# Designing a minibinder for an Lrp/AsnC family regulator

The target is an Lrp/AsnC family transcriptional regulator from Salipiger sp.

Target sequence: MLDDTDRRILRQFQADPEAASSVLAGRAGVTPSTLARRLAAMRASGVLRGVRGVIHWPSLGYEVEVSLRVTLDKTAPRAFDDFIGAARQVPEVIEIQTFLGSLDVRLAVVARDLAHYQVLYREKLLELPHISDIAALMHVAMVKSDETVPL

Starting binder: SDGDMRIRLLEDGTLEIEIDESKLSREYVDAFERAIERFLASIEDEEIREEAAEKLYEVLDFLEEEAQ

This is the structural model for those sequences.
């Protein structure tokens, strides 16, 4: 399906999706017209699903980011629809991912700090329907007393 | 058990904490506190250690309340 030219194009595109078409074409060893035609075909076939911005949430005042893996009650016939519909109403839920062939849903959740997250967790997240289990991967930004944390 | 409780300081200064909330119990919270103590002992920089402790003990408080 994909040939070597397509793979070269995808590698360059993935590395720098904002690069100009002429730059990408040069790096991939193709003409700009070949680049455009191949990318269009990959979009049409679904190989290239899209481009997504990545936000540094701590810069916007969100010190806490949590990836929640939620297992749903499989005895509920509308478990996914009910859960996803409710989760979409929670502003702090910035992403919802479902997994093919499972009852697992992953939520990306942002909060200003741990106190905010605790309230959000108790008042909104636990109220979501059909929850069986929750596992969390929590990221907490640290702030030094007088400057950002060095690495 | 203890293998389910990972605490890491990432290169960008973010604390990464793995929590299985389905296993919350007094024993789980006690194990998490021991994991915090081991993690903090591994940090040489006093300022970083103190900031991490503040955040991690807030997470412990959250877990203690949710375990009730």
């Amino acid at each position: 399906m994909l040939d070597d030219t397509d793979r070269r194009i995808l590698r360059q595109f993935q590395a720098d999706p904002e690069a100009a078409s002429s730059v990408l074409a040069g790096r991939a060893g193709v003409t700009p017209s070949t680049l455009a035609r191949r990318l269009a075909a990959m979009r049409a076939s679904g190989v290239l699903r899209g481009v997504r911005g990545v936000i540094h949430w701590p810069s916007l005042g969100y010190e806490v980011e949590v990836s929640l893996r939620v297992t749903l009650d499989k005895t509920a016939p509308r478990a996914f629809d009910d859960f996803i519909g409710a989760a979409r109403q929670v502003p702090e839920v910035i992403e919802i991912q479902t997994f093919l062939g499972s009852l697992d849903v992953r939520l990306a959740v942002v909060a200003r700090d741990l106190a905010h997250y605790q309230v959000l967790y108790r008042e909104k997240l636990l109220e979501l329907p059909h929850i069986s289990d929750i596992a969390a991967l929590m990221h907490v930004a640290m702030v030094k007393s007088d400057e950002t944390v060095p690495l | 058990s203890d293998g389910d409780m990972r605490i890491r300081l990432l290169e960008d200064g973010t604390l990464e904490i793995e929590i299985d909330e389905s296993k919350l119990s007094r024993e789980y919270v006690d194990a998490f506190e021991r994991a915090i103590e081991r993690f903090l002992a591994s940090i040489e920089d006093e300022e970083i250690r103190e900031e991490a402790a503040e955040k991690l003990y807030e997470v412990l408080d959250f877990l203690e309340e949710e375990a009730q």

All structures and binding effects here are computed, not measured, and could be mistaken.

## E21->D/E58->L

Would you keep the E21->D/E58->L mutant or drop it? Drop it; predicted binding suffers badly. In the starting design, loop residue E21 hydrogen-bonds to target Y121 and I134, while helix residue E58 rests against target L114. A shorter aspartate may not reach Y121, but the mutant cannot be placed reliably, so the cause is uncertain.

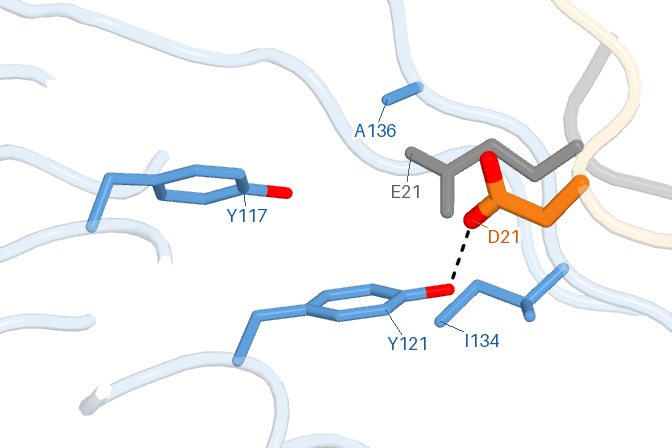
E21->D near target Y117, Y121, I134 and A136, with the old side chain gray, the new one orange and target residues blue. These views use one predicted model apiece and draw its polar contacts as dashes; a bond that most other predictions lack is treated as absent in the text.

## E16->Y/F62->Y

Could E16->Y/F62->Y boost affinity? No, it likely reduces it sharply, and no dependable complex emerges. The binder's strand residue E16 lies against target L137 and hydrogen-bonds to H139. Its helix residue F62 nestles among target Y117, Q118 and Y121, where an added hydroxyl may be hard to accommodate.

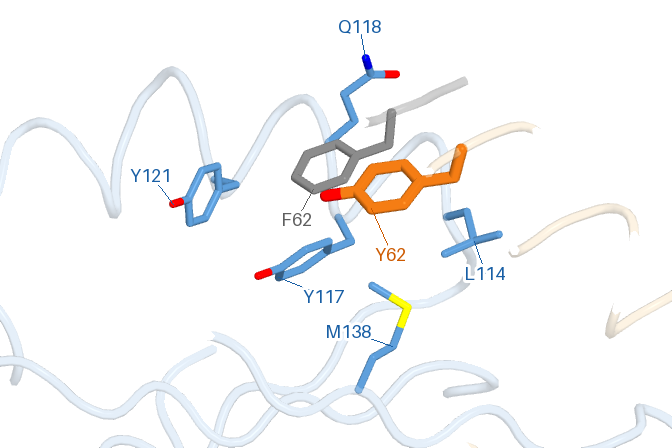
F62->Y beside target Y117, Q118 and Y121.

## E16->L/V59->A

Is E16->L/V59->A likely to strengthen binding? No, it probably weakens it greatly, leaving the binder's placement unresolved. Leucine cannot make E16's side-chain hydrogen bond to target H139, and alanine trims the helix residue that meets target L114 and M138. Either loss could matter.

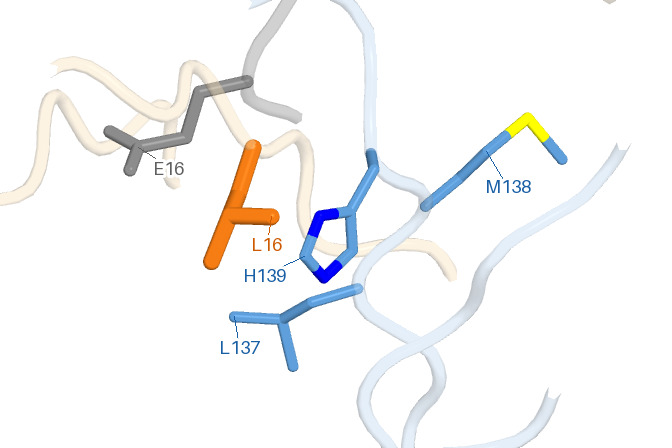
E16->L beside target L137, M138 and H139.

## F62->R/E66->R

Does F62->R/E66->R raise predicted binding? It doesn't; it lowers it steeply, with no trustworthy bound structure. The binder gives up its ring against target Y117 and Y121, along with helix residue E66's salt bridge to target R122. The new positive charges may repel that arginine.

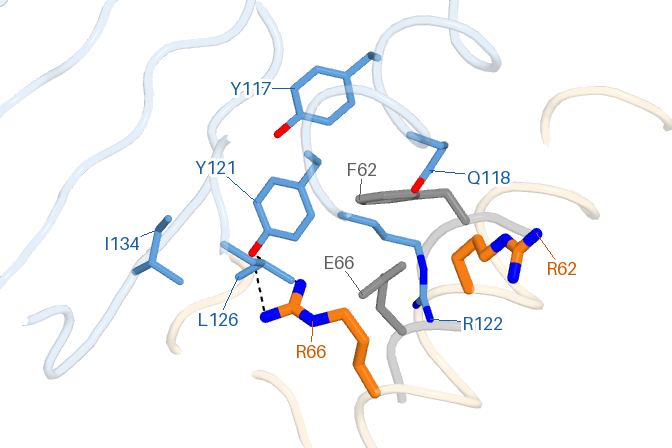
F62->R/E66->R near target Y117, Q118, Y121 and R122.

## G13->I/E18->V

Would you keep G13->I/E18->V? Drop it; modelled binding falls a long way. In the binder's strand, G13 only grazes target M142 and E18 leans on target L137. The mutant has no reliable placement, and these modest contacts don't explain why, though glycine can allow backbone shapes that isoleucine resists.

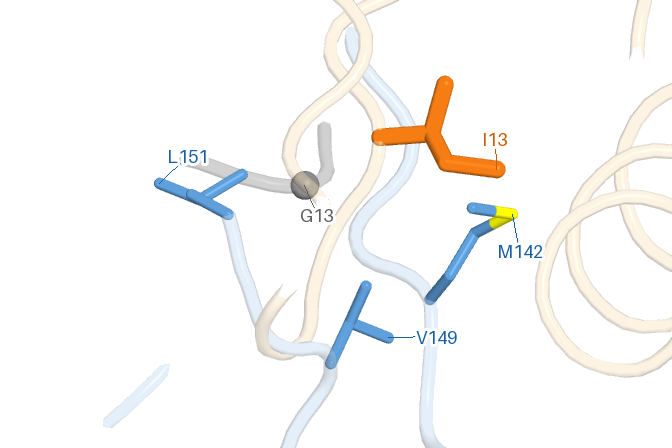
G13->I, laid onto the earlier design's pose, near target M142, V149 and L151.

## E21->V/E66->D

Could E21->V/E66->D boost affinity? No, it likely reduces it. Binder V21 keeps its backbone hydrogen bond to target I134, and D66 still forms a salt bridge with target R122. Both shorter side chains lose touch with target Y121, however, which suggests that reaching this ring matters.

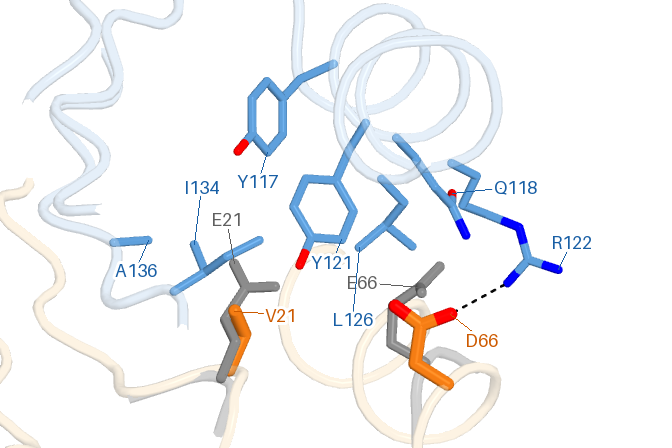
E21->V/E66->D near target Y121, R122 and I134.

## L15->W/S22->M

Is L15->W/S22->M likely to strengthen binding? No, it probably weakens it severely. Binder L15 pairs its backbone with target V140 and touches M142, while loop residue S22 sits by target D133 and I134. Extra bulk could disturb either end of the strand pairing, but the modelled complex is too uncertain to tell.

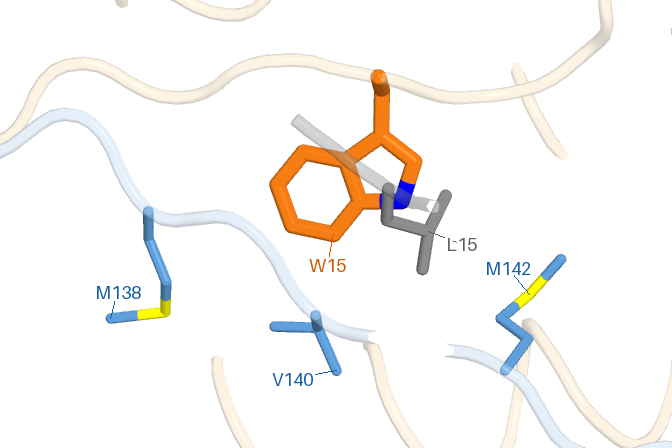
L15->W, laid onto the earlier design's pose, near target M138, V140 and M142.

## E16->F/V59->F

Does E16->F/V59->F raise predicted binding? It doesn't; it lowers it drastically, without a credible bound arrangement. Binder F16 has no polar group to offer target H139, and a ring at 59 may crowd the space valine fills against target L114 and M138.

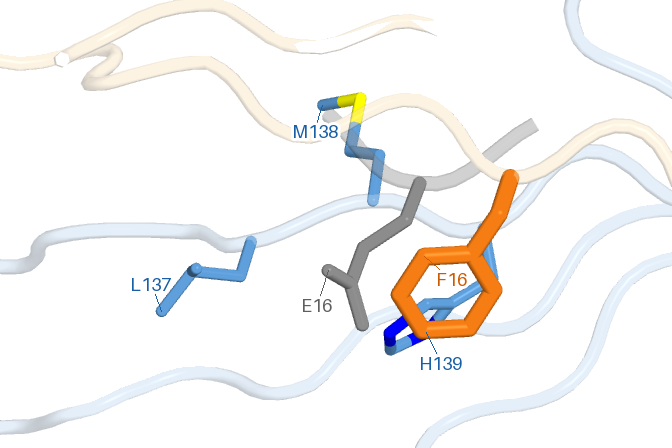
E16->F beside target L137, M138 and H139.

## D20->N/E21->L

Would you keep D20->N/E21->L or drop it? Keep it; predicted binding improves. Binder D20 only brushes target I134 and A135, whereas N20 hydrogen-bonds to target D133, an acid that aspartate would tend to repel. L21 gives up the hydrogen bond to target Y121 but lies against Y121, I134 and A136, a largely nonpolar patch that suits leucine. Either substitution may contribute, and both carry forward in the running best.

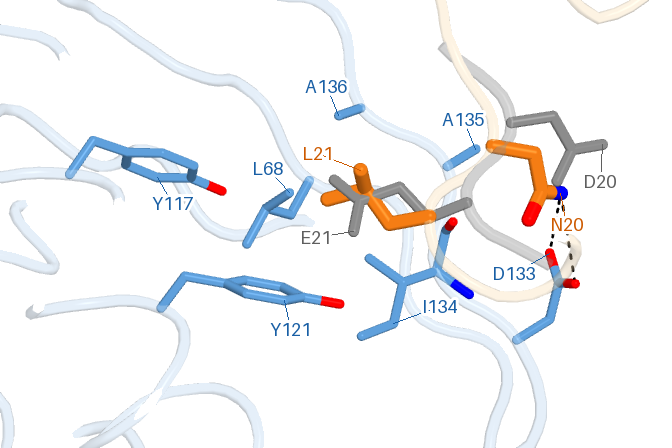
D20->N/E21->L near target Y121, D133, I134 and A136.

## L15->V/N20->S

Could L15->V/N20->S boost affinity over the running best? No, it likely reduces it. Binder V15 preserves leucine's contacts with target V140 and M142, but S20 loses the hydrogen bond to target D133. That loss is a plausible cause, even though binder S22 now bonds to D133 instead.

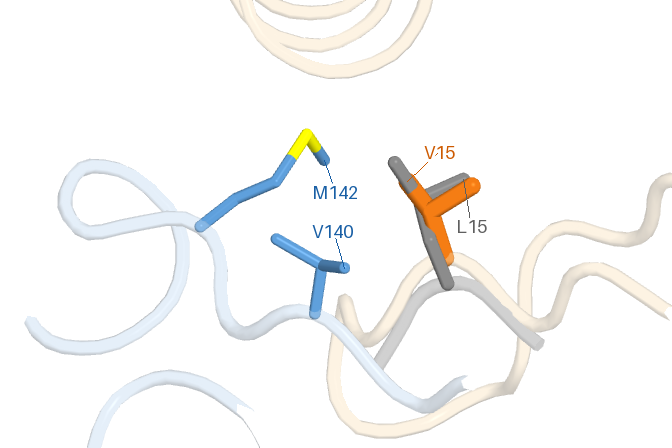
L15->V beside target V140 and M142.

## L21->K/E51->R

Is L21->K/E51->R likely to strengthen binding? No, it probably weakens it greatly. Binder K21 brings a charge to the nonpolar patch and loses target A136. In the helix, E51 touches target M142, V143 and K144 and bonds to V143's backbone, while R51 merely touches V143. Binder N20 also lets go of target D133, and new bonds elsewhere, including one from binder E18 to target R69, apparently cannot compensate.

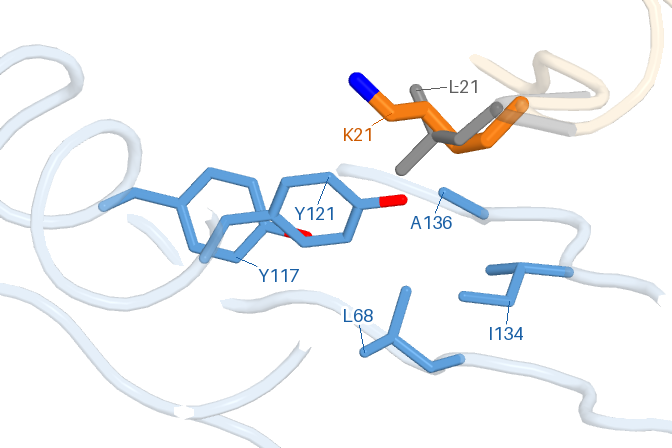
L21->K near target Y121, I134 and A136.

## E16->Q/I19->L

Does E16->Q/I19->L raise predicted binding? It doesn't; binding is about flat, so the running best stays. Binder Q16 retains glutamate's contact with target L137 and its hydrogen bond to H139, suggesting that the charge is dispensable. Strand residue L19 keeps the same backbone bond to target A136.

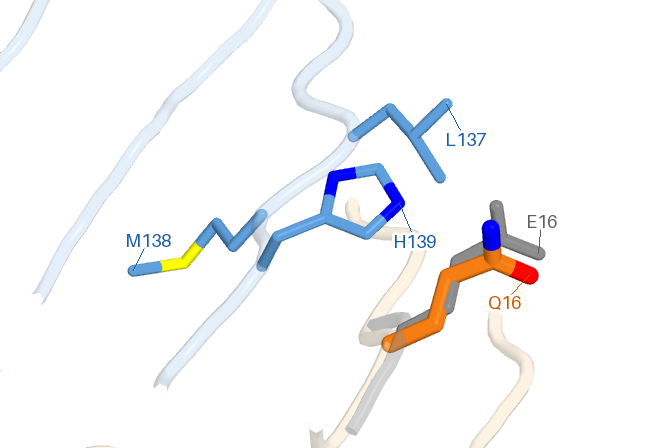
E16->Q beside target L137, M138 and H139.

## L9->Y/N20->F

Would you keep L9->Y/N20->F? Drop it; predicted binding suffers heavily. In the binder's first strand, Y9 makes fuller contact with target M142 than leucine does. F20 settles against target A135 but cannot hydrogen-bond to D133. As with serine, binder S22 takes over that bond, which again seems a poor replacement.

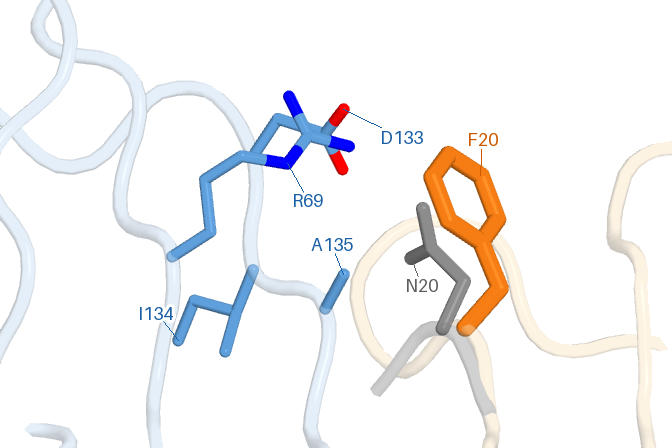
N20->F near target D133, I134 and A135.

## F62->K/E65->K

Could F62->K/E65->K boost affinity? No, it likely cuts it sharply. Binder K62 touches target Q118 but loses the aromatic neighbors Y117 and Y121. Helix residue E65 forms a salt bridge with target R122 in the running best, whereas K65 finds no lasting partner. Positive charge again looks ill-suited to this target helix.

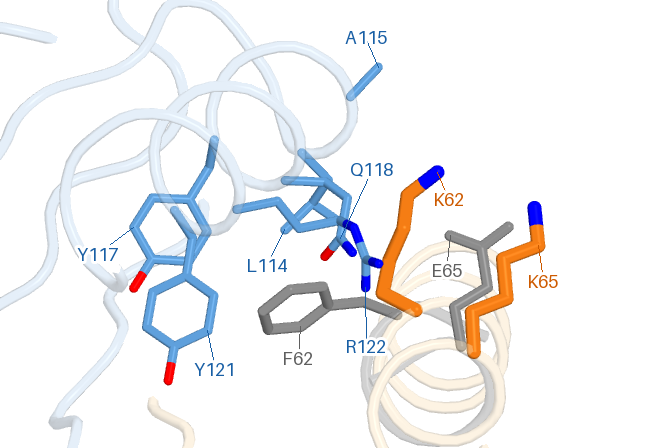
F62->K/E65->K near target Y117, Q118, Y121 and R122.

## E16->N/E66->Y

Is E16->N/E66->Y likely to strengthen binding? No, it probably weakens it. Binder N16 still hydrogen-bonds to target H139 but no longer covers L137. Y66 keeps target Y121 and reaches L126 at the cost of the R122 salt bridge, so the added contact may not repay those losses.

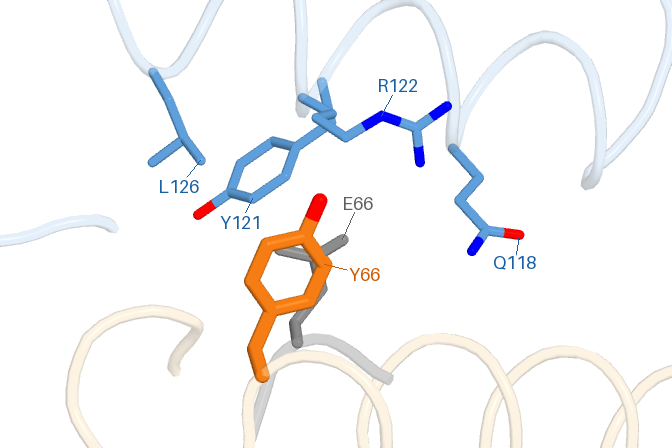
E66->Y near target Y121, R122 and L126.

## I19->F/E51->W

Does I19->F/E51->W raise predicted binding? It does, and both substitutions join the running best. Binder F19 keeps its backbone bond to target A136 and adds close contact with A136 and M138. W51 trades contacts with target V143 and K144 for a place across V140, A141 and M142. Covering these hydrophobic surfaces probably outweighs binder L15 losing target M142 and L21 losing A136, though neither ring can be credited alone.

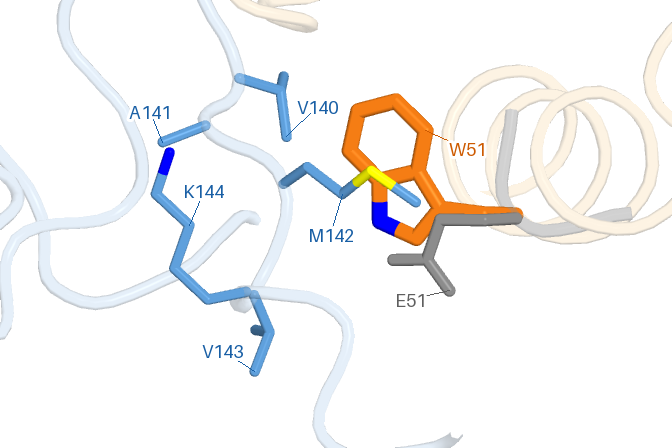
E51->W beside target V140, A141, M142, V143 and K144.

## E58->R/E66->Y

Would you keep E58->R/E66->Y or drop it? Drop it; computed binding is far poorer. Binder R58 has only glancing contact with target L114, where glutamate sits snugly. Y66 forfeits the salt bridge to target R122 and this time just skims Q118 and Y121. Both changes seem to loosen the helix's hold.

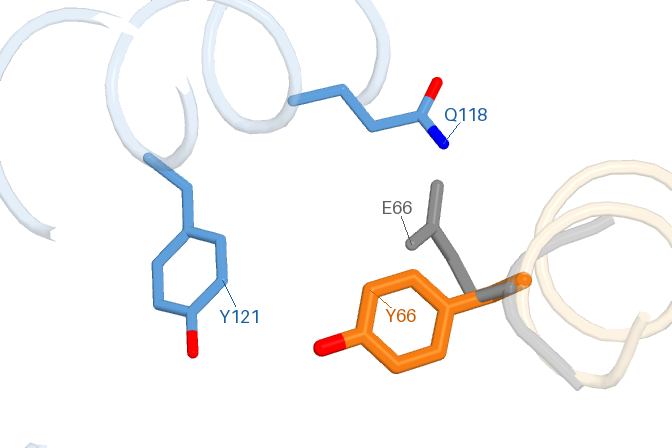
E66->Y near target Q118 and Y121, with the old binder laid onto the new pose.

## S22->H/K55->N

Could S22->H/K55->N boost affinity? No, it likely reduces it. Binder H22 hydrogen-bonds to the backbone of target S132 instead of I134, which binder N20 picks up. In the helix, K55 spans target L114 and V140, but the shorter N55 reaches only L114. Binder E65 also loses its bond to target Q118, so the cost may be spread over several sites.

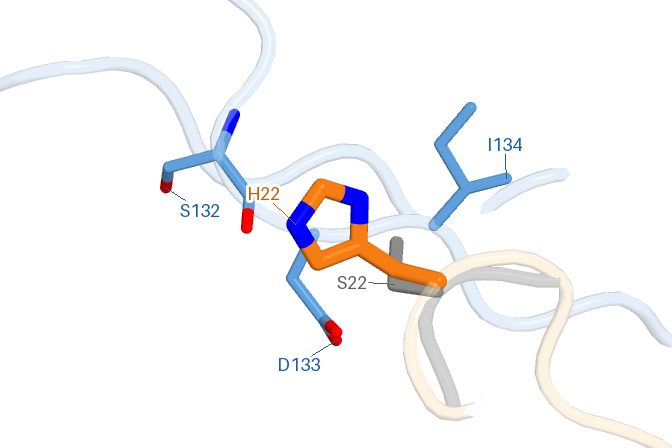
S22->H beside target S132, D133 and I134.

## What this target wants from a binder

The best design overall carries I19->F/D20->N/E21->L/E51->W. It is predicted to bind far better than the start, with a confidently modelled interface.

Final binder: SDGDMRIRLLEDGTLEIEFNLSKLSREYVDAFERAIERFLASIEDEEIREWAAEKLYEVLDFLEEEAQ

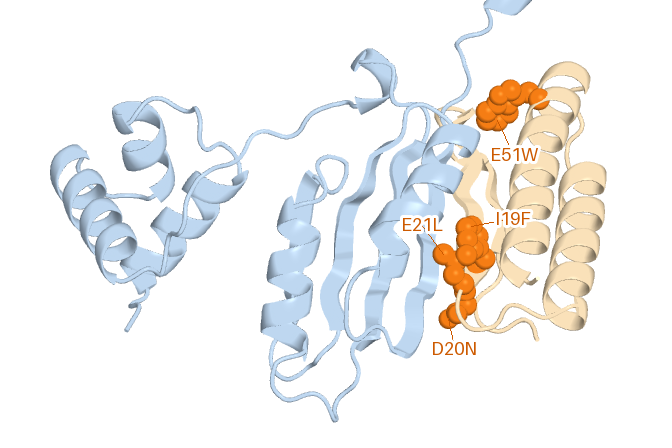
The final complex, with the target pale blue, the binder pale orange and side chains that differ from the start shown as orange spheres.

The predictions favor a binder strand that pairs through L15, I17, F19 and L21 with the backbone of target V140, M138, A136 and I134. They favor hydrophobic side chains alongside it: phenylalanine at 19 against target A136 and M138, leucine at 21 against Y121 and I134, and tryptophan at 51 over V140 to M142. Polar partners suit the strand too, with glutamate or glutamine at binder position 16 for target H139, asparagine at 20 for D133, and the small serine at 22 for I134's backbone.

In the binder's helix, the favored design keeps K55, E58 and V59 against target L114, F62 among target Y117, Q118 and Y121, and E65 and E66 facing target Q118 and R122.

The predictions argue against positive charge at binder positions 21, 51, 58, 62, 65 and 66, hydrophobic or aromatic replacements at 16, and giving up N20's hydrogen bond or E66's salt bridge. Because every mutant pairs two substitutions, each single-position preference remains an inference.